# Designing a minibinder for a UBP-type domain

The target is a UBP-type domain-containing protein from Cyanophyceae.

Target sequence: MTCEHLNNLTVENLISKAAYPIFRCEECIKINSRWVHLRICQTCGKMLCCDSSEHQHARRHYEATNHAVVSSAELGEQWLWCFADEQGKNY

Starting binder sequence: LSEEQKRLLKEIERIARIIISLIKIYAEIKREDPSKANEKEFKRLIKKHKKEYYKAAKKLDKEYLEYVERTGLRRLMLANNIKNEDVNIFFYP

Here is the predicted structure of the unmutated complex.
Amino acid sequence: MTCEHLNNLTVENLISKAAYPIFRCEECIKINSRWVHLRICQTCGKMLCCDSSEHQHARRHYEATNHAVVSSAELGEQWLWCFADEQGKNY
Amino acid sequence: LSEEQKRLLKEIERIARIIISLIKIYAEIKREDPSKANEKEFKRLIKKHKKEYYKAAKKLDKEYLEYVERTGLRRLMLANNIKNEDVNIFFYP
């Protein structure tokens, strides 16, 4: 099964982690909390913590905004995840 | 470095080696015969150990936590010649 959200994205249209000077969860810093790994919302560019993190801010952001796709902000990772269809894609 | 922090780092390293071993086995099966690579079962096993890994990591002082979370598993993957593209599925979402 293919995900329409993922198939409508091209590599040149992705919000790249290379554009970020600081790697931190934007929501965790507000509450002085820690994160495990970081994701970048491909709709608005917020950098937010992953599902392994205590607060799962990337998932909460999807639930609040319906922004379905994140990319990994981790070094050496080139993949997307669609929360709506629960599918990943390498690029 | 306190004795508790030393014990936590050893526990984290032990769990990390289990995770890396599972990832290596999956990657080898996937390369040899993708139809035999039980993705669902490996996701389940790796998720279980990742949960314990990060549970221990959360008890570390901030400077060591940052190191472990940003480089620990990936450093071991690099040292074991594991291609990220073959195993990204274990890091979603």

All structures here are models, and every effect on binding is an estimate that no experiment has tested.

## The binder's tail and the helices facing R34 and V36

We begin with K58→I and Y92→K, made in the starting design, our reference. The binder's K58, in helix 2, has a backbone hydrogen bond to the target's R34, while Y92, in the C-terminal tail, rests on the target's W79, W81 and G88. In our computational screen, this candidate is predicted to weaken binding. It has no reliable docked structure, though a charged lysine may be a poor partner for two tryptophans.

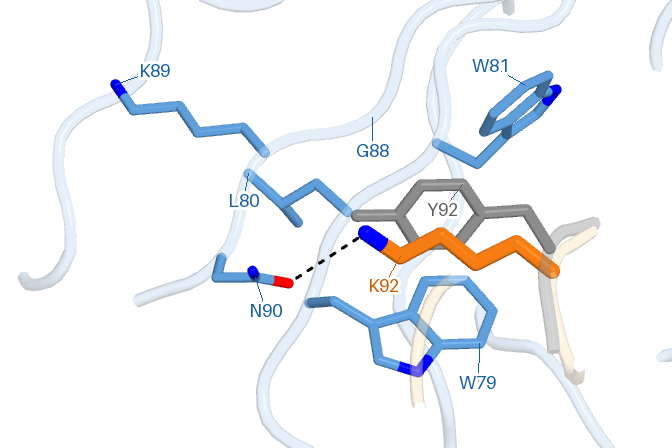
Y92→K beside target W79, W81 and G88, with the old side chain in gray, the new one in orange and target residues in blue. Here and below, any dashes link polar atoms that lie close in one sampled model; the text goes by what most predictions agree on, which may be fewer bonds.

Next come Y54→E, L60→Y and E69→R. Y54, in helix 2, lies against target V36 and S52; the loop residue L60 and helix 3's E69 make backbone hydrogen bonds to target R34 and H37 respectively, and E69 also touches V36. Predicted binding after these substitutions is much weaker. The placement is uncertain, but putting a charge beside V36 and an arginine near R34 could both be costly.

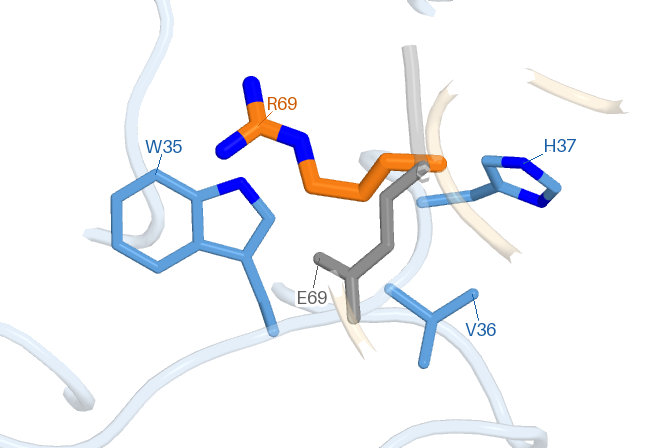
E69→R with target W35, V36 and H37.

Now take Y54→W, R70→I and F91→Y. Y54 covers target V36 and S52, R70 in helix 3 grazes target F23 and E74, and F91 in helix 4 bonds through its backbone to target R39. In silico, affinity declines sharply relative to the reference. The larger aromatics might crowd the interface, but without a dependable model we cannot tell.

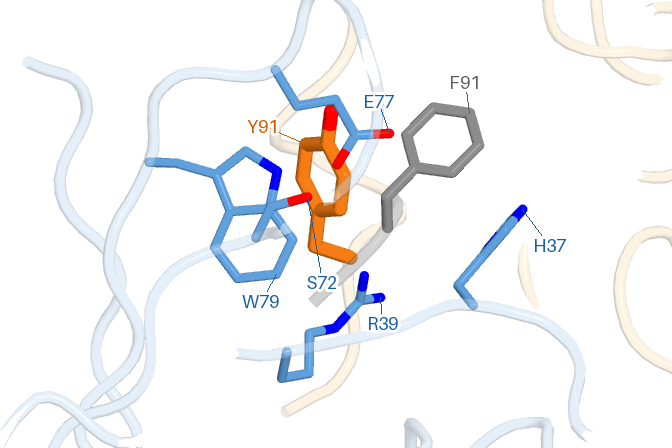
F91→Y near target H37, R39 and W79, with the variant overlaid on the earlier design's pose.

## Helices 3 and 4 and the target's W79 region

Consider L65→Y with N88→V. L65, in helix 3, leans on target R34; N88, in helix 4, sits against target W79 and hydrogen-bonds to N90. A note on this pair: predicted binding goes down. No clear binding mode emerges. Valine cannot make asparagine's side-chain hydrogen bond, which may contribute.

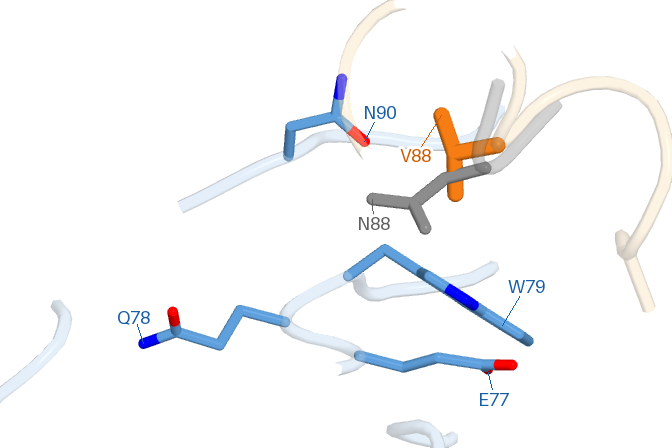
N88→V with target Q78, W79 and N90.

The next candidate combines R70→F, at the light contact with target F23 and E74, and Y92→L, on the tryptophan patch. Introduced into the reference, they produce a large predicted loss in binding. The complex is not confidently placed, so either could be responsible; keeping position 92 hydrophobic is no guarantee.

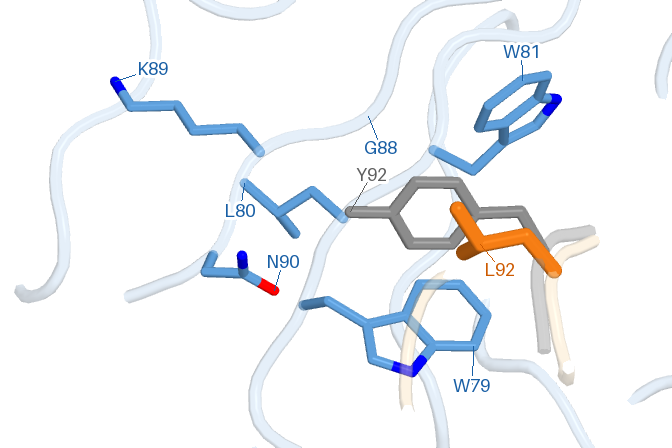
Y92→L with target W79, W81 and G88.

We turn to R74→K and E85→G. The binder's R74, in helix 3, forms a salt bridge with target E77, and E85, in helix 4, has a backbone hydrogen bond to target N90. Modelled binding strength seems far lower than for the reference, with no trustworthy pose. Lysine keeps the charge but offers fewer hydrogen-bonding options, and glycine may loosen the helix.

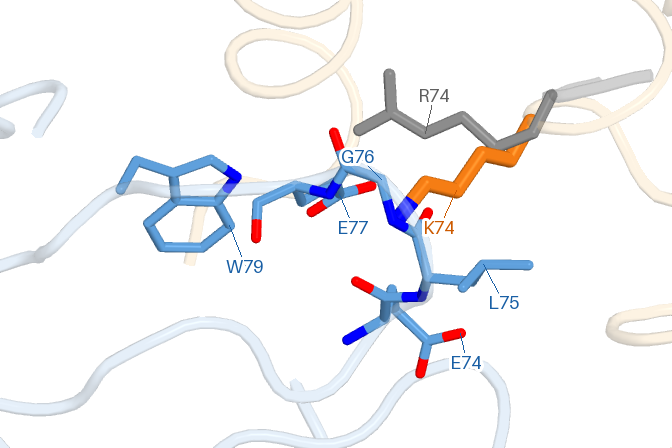
R74→K near target G76 and E77, with the variant overlaid on the earlier design's pose.

## The tryptophan patch and the edges of the interface

Here we have K58→R, K62→Q and Y92→M. K58 makes its backbone bond to target R34, K62 in helix 3 only brushes that residue, and Y92 covers target W79, W81 and G88. Our screen predicts that this candidate strengthens binding greatly, and it becomes the reference.

R58 now hydrogen-bonds to the backbone of target S52 and lies against target E54. Q62 still only brushes R34, and M92 touches the same patch as the tyrosine. Arginine's reach, methionine's flexible fit against aromatic rings and the removal of a positive charge near R34 could all help, but we cannot divide the credit.

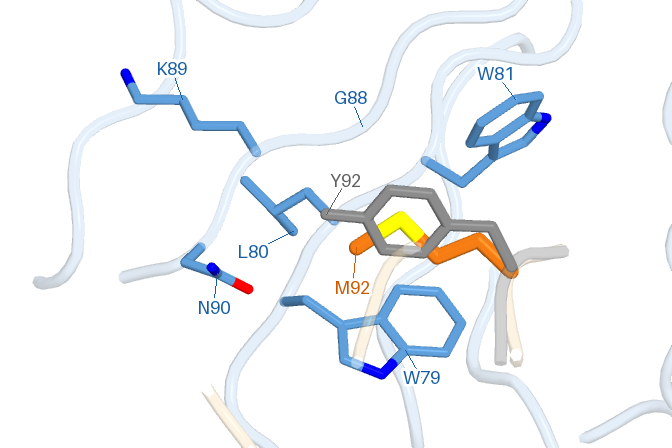
Y92→M with target W79, W81 and G88.

Then come N88→L and M92→Y. N88 holds target W79 and N90, and M92 occupies the tryptophan patch. Computed binding after these substitutions is much weaker. Tyrosine touches the same residues as methionine, while L88 stays against W79 and N90 but loses the hydrogen bond. That lost bond, a poorer fit of the rigid ring, or both may be the cause.

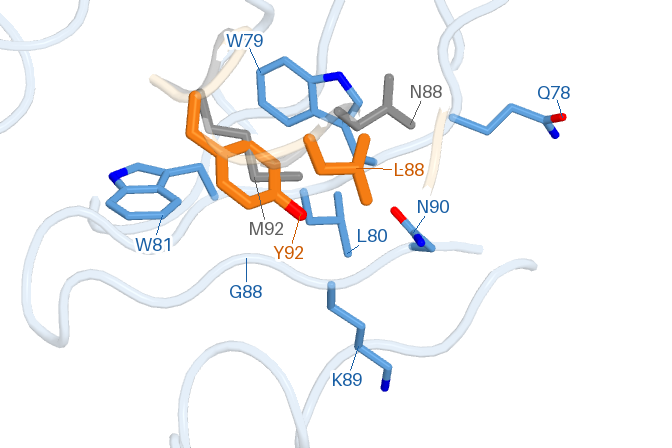
M92→Y and N88→L with target W79, W81, G88 and N90.

Now try K59→Q and N84→I. The binder's K59, in helix 2, has no persistent target contact; N84, in helix 4, hydrogen-bonds to the backbone of target G76. In silico, affinity improves over the reference, and both substitutions are carried forward.

Q59 remains out of contact and I84 only skims target E77, so their own contacts do not explain the gain. The binder's terminal P93, however, acquires a backbone-to-backbone hydrogen bond with target D51, which suggests that the tail may settle better.

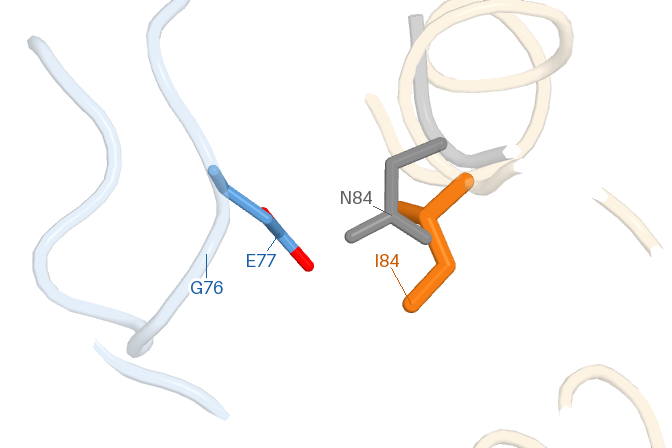
N84→I with target G76 and E77.

## The target's R34–H37 and S52–E54 loops

Our next pair is Y54→I and E85→Q. Y54 spans target V36 and S52, while E85 now makes only glancing contact with target N90. The prediction for this pair: binding goes down steeply.

I54 keeps S52 but loses V36, and Q85 remains peripheral. Binder F91 picks up target H37, but helix 3 loses L65's contact and E69's salt bridge with target R34, along with R70's packing on W35. Perhaps tyrosine's ring helps hold this whole loop against the binder.

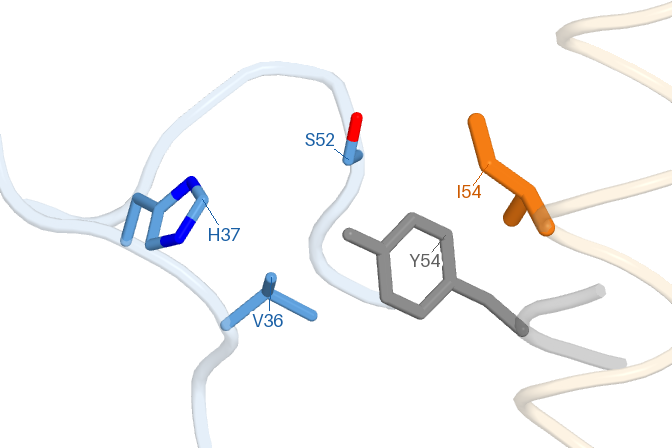
Y54→I with target V36, H37 and S52.

Next are R58→K and E69→P. R58 engages target S52 and E54, despite lying near the like-charged R34; E69 pairs with R34 and touches V36. Introduced into the reference, they produce a large computed loss in binding.

K58 forms a salt bridge with E54 but lacks the bond to S52, and P69 has no lasting contact. Binder R74 gains target G76, while L65 and R70 lose their packing on R34 and W35. Proline removes the negative charge and probably distorts helix 3.

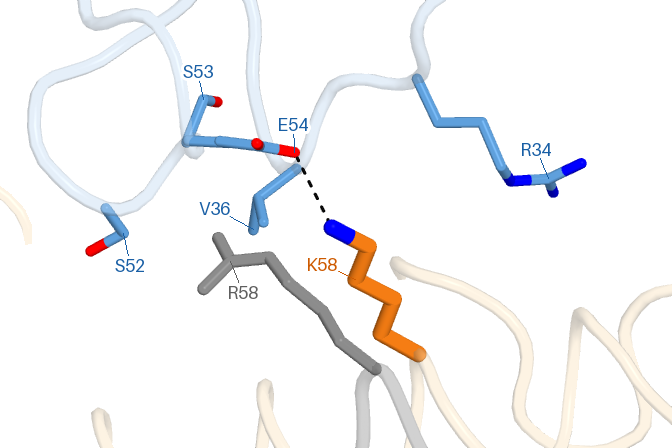
R58→K with target R34, S52 and E54.

Consider R58→L, at the contact with target S52 and E54, together with N88→Q, beside target W79 and N90. Predicted binding strength seems far lower than for the reference.

L58 lies on target V36 instead. Q88 keeps both partners and adds a hydrogen bond to the backbone of target Q78. Binder L60 and Q62 gain bonds to R34, and F91 reaches E77, yet E69 loses its salt bridge and R70 loses its packing on W35 and backbone bond to H37. The new contacts apparently do not make up for the old ones.

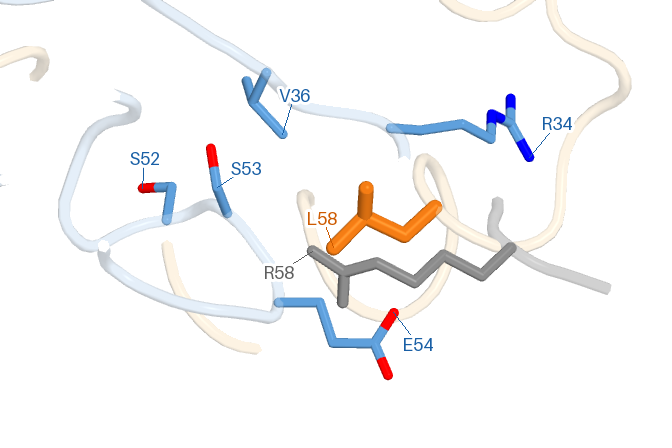
R58→L with target R34, V36, S52 and E54.

This candidate joins Y54→F, R58→K and R70→L. Y54 and R58 meet the target around S52. In the current reference, R70 lies along target W35 and V36 and hydrogen-bonds to the backbone of W35 and, through its own backbone, to H37. The screen predicts that these substitutions weaken binding greatly.

F54 touches V36 and H37 but leaves S52, K58 merely grazes R34, and L70 makes no stable contact. E69 also lets go of R34 and V36. Each substitution reduces hydrogen-bonding capacity, which may matter against these loops.

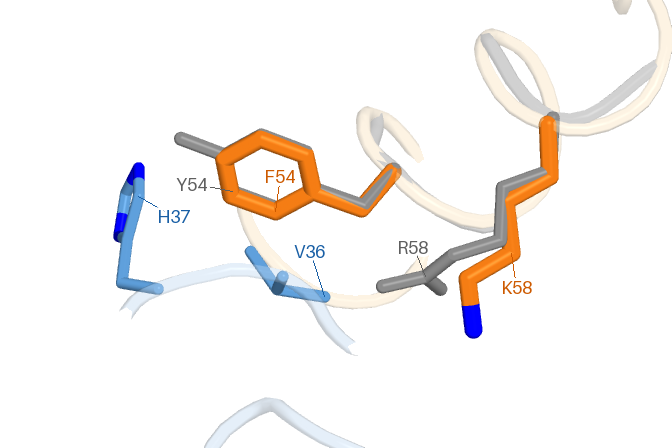
R58→K and Y54→F with target V36 and H37, the old binder overlaid on the new pose.

## The C-terminal proline and the helix 3 arginines

Now for N88→Y, M92→W and P93→Y. N88 and M92 flank target W79; P93 nestles against target D51, W81 and F83, with backbone bonds to R39 and D51. Modelled binding after these substitutions is much weaker, and no convincing complex appears. So many large rings may simply overfill the site.

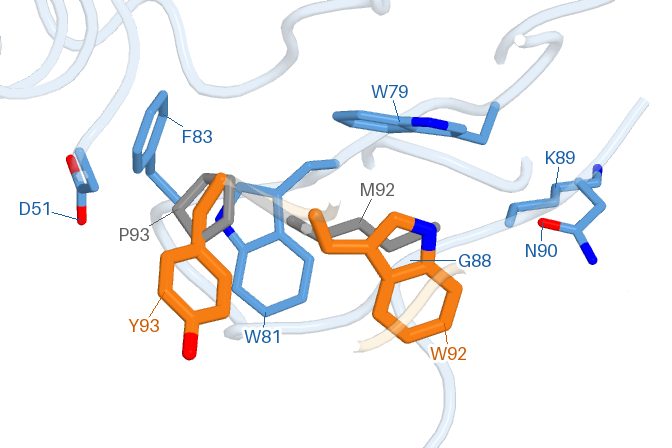
P93→Y and M92→W with target D51, W79, W81 and F83.

Then take R70→L, at the target's W35–H37 stretch, with P93→L, at the site formed by D51, W81 and F83. In silico, affinity declines relative to the reference.

L70 again loses contact, and L93 keeps only W81. Binder Y54 gains target H37 and R58 gains R34 and V36, but E69's salt bridge disappears. Leucine seems to reproduce neither arginine's polar reach nor proline's compact fit.

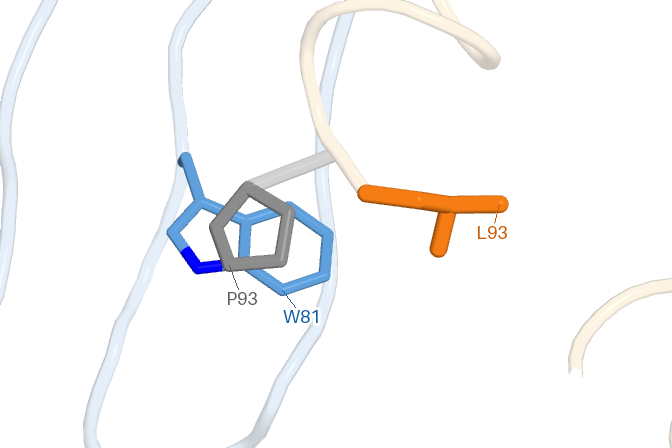
P93→L with target W81, the old binder overlaid on the new pose.

We move to R74→K and M92→K. R74 pairs with target E77, touches H37 and bonds to the backbone of L75, while M92 covers the tryptophan patch. A note on these lysines: predicted binding drops heavily. The pose is unresolved, but lysine may struggle to match arginine's network, and its charge probably suits the patch poorly.

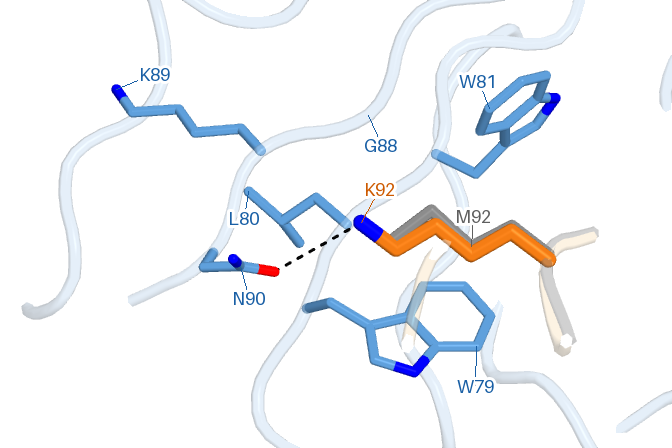
M92→K with target W79, W81 and G88.

Here are Y54→S, R74→W and P93→A, replacing the binder's contacts with target V36 and S52, with E77 and its neighbours, and with D51, W81 and F83. Introduced into the reference, they produce a large predicted loss in binding. With no credible pose, we can only infer that smaller side chains at 54 and 93 sacrifice packing, and note that tryptophan cannot form a salt bridge.

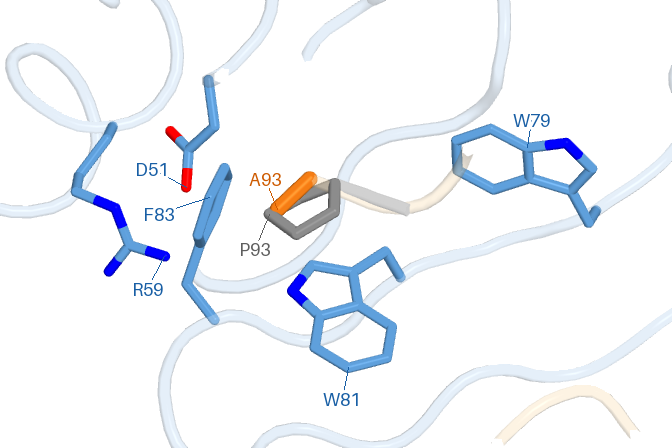
P93→A with target D51, W81 and F83.

## The whole interface

The best design carries K58→R, K59→Q, K62→Q, N84→I and Y92→M. It is predicted to bind far better than the start, with a confidently modelled interface.

Final binder sequence: LSEEQKRLLKEIERIARIIISLIKIYAEIKREDPSKANEKEFKRLIKKHKKEYYKAARQLDQEYLEYVERTGLRRLMLANNIKIEDVNIFFMP

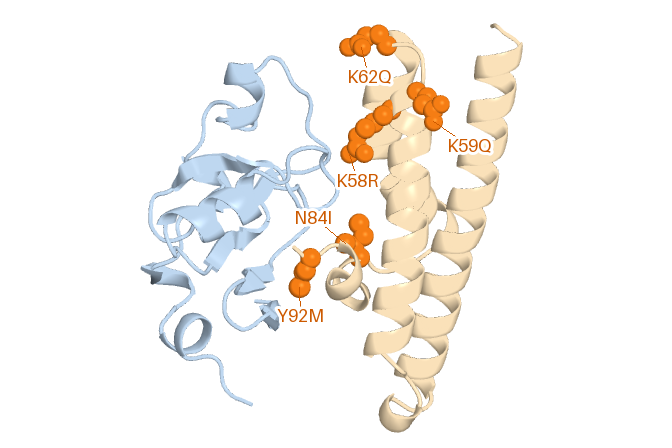
The final complex, with the target in pale blue, the binder in pale orange and side chains that differ from the start as orange spheres.

So what does this target want? Every candidate changes several positions, so these preferences are inferences. At the tail, the predictions favor a flexible, nonpolar methionine at 92 against target W79, W81 and G88, and proline at 93 against D51, W81 and F83. The backbones of F91 and P93 bond to target R39, and a small polar asparagine at 88 bridges W79 and N90.

Along the helices, they favor tyrosine at 54 over target V36 and S52, arginine at 58 reaching S52 and E54, and leucine at 65 and glutamate at 69 against R34. Arginines at 70 and 74 engage the W35–H37 stretch and E77, respectively. Glutamines at 59 and 62 and isoleucine at 84 accompany the predicted gains with little direct contact.

The predictions argue against swapping those arginines for lysine or hydrophobic residues, putting charge or extra bulk on the tryptophan patch, replacing Y54 or P93, and placing proline or glycine in the contacting helices. Above all, they disfavor new contacts that come at the expense of helix 3's hold on the target's R34–H37 loop.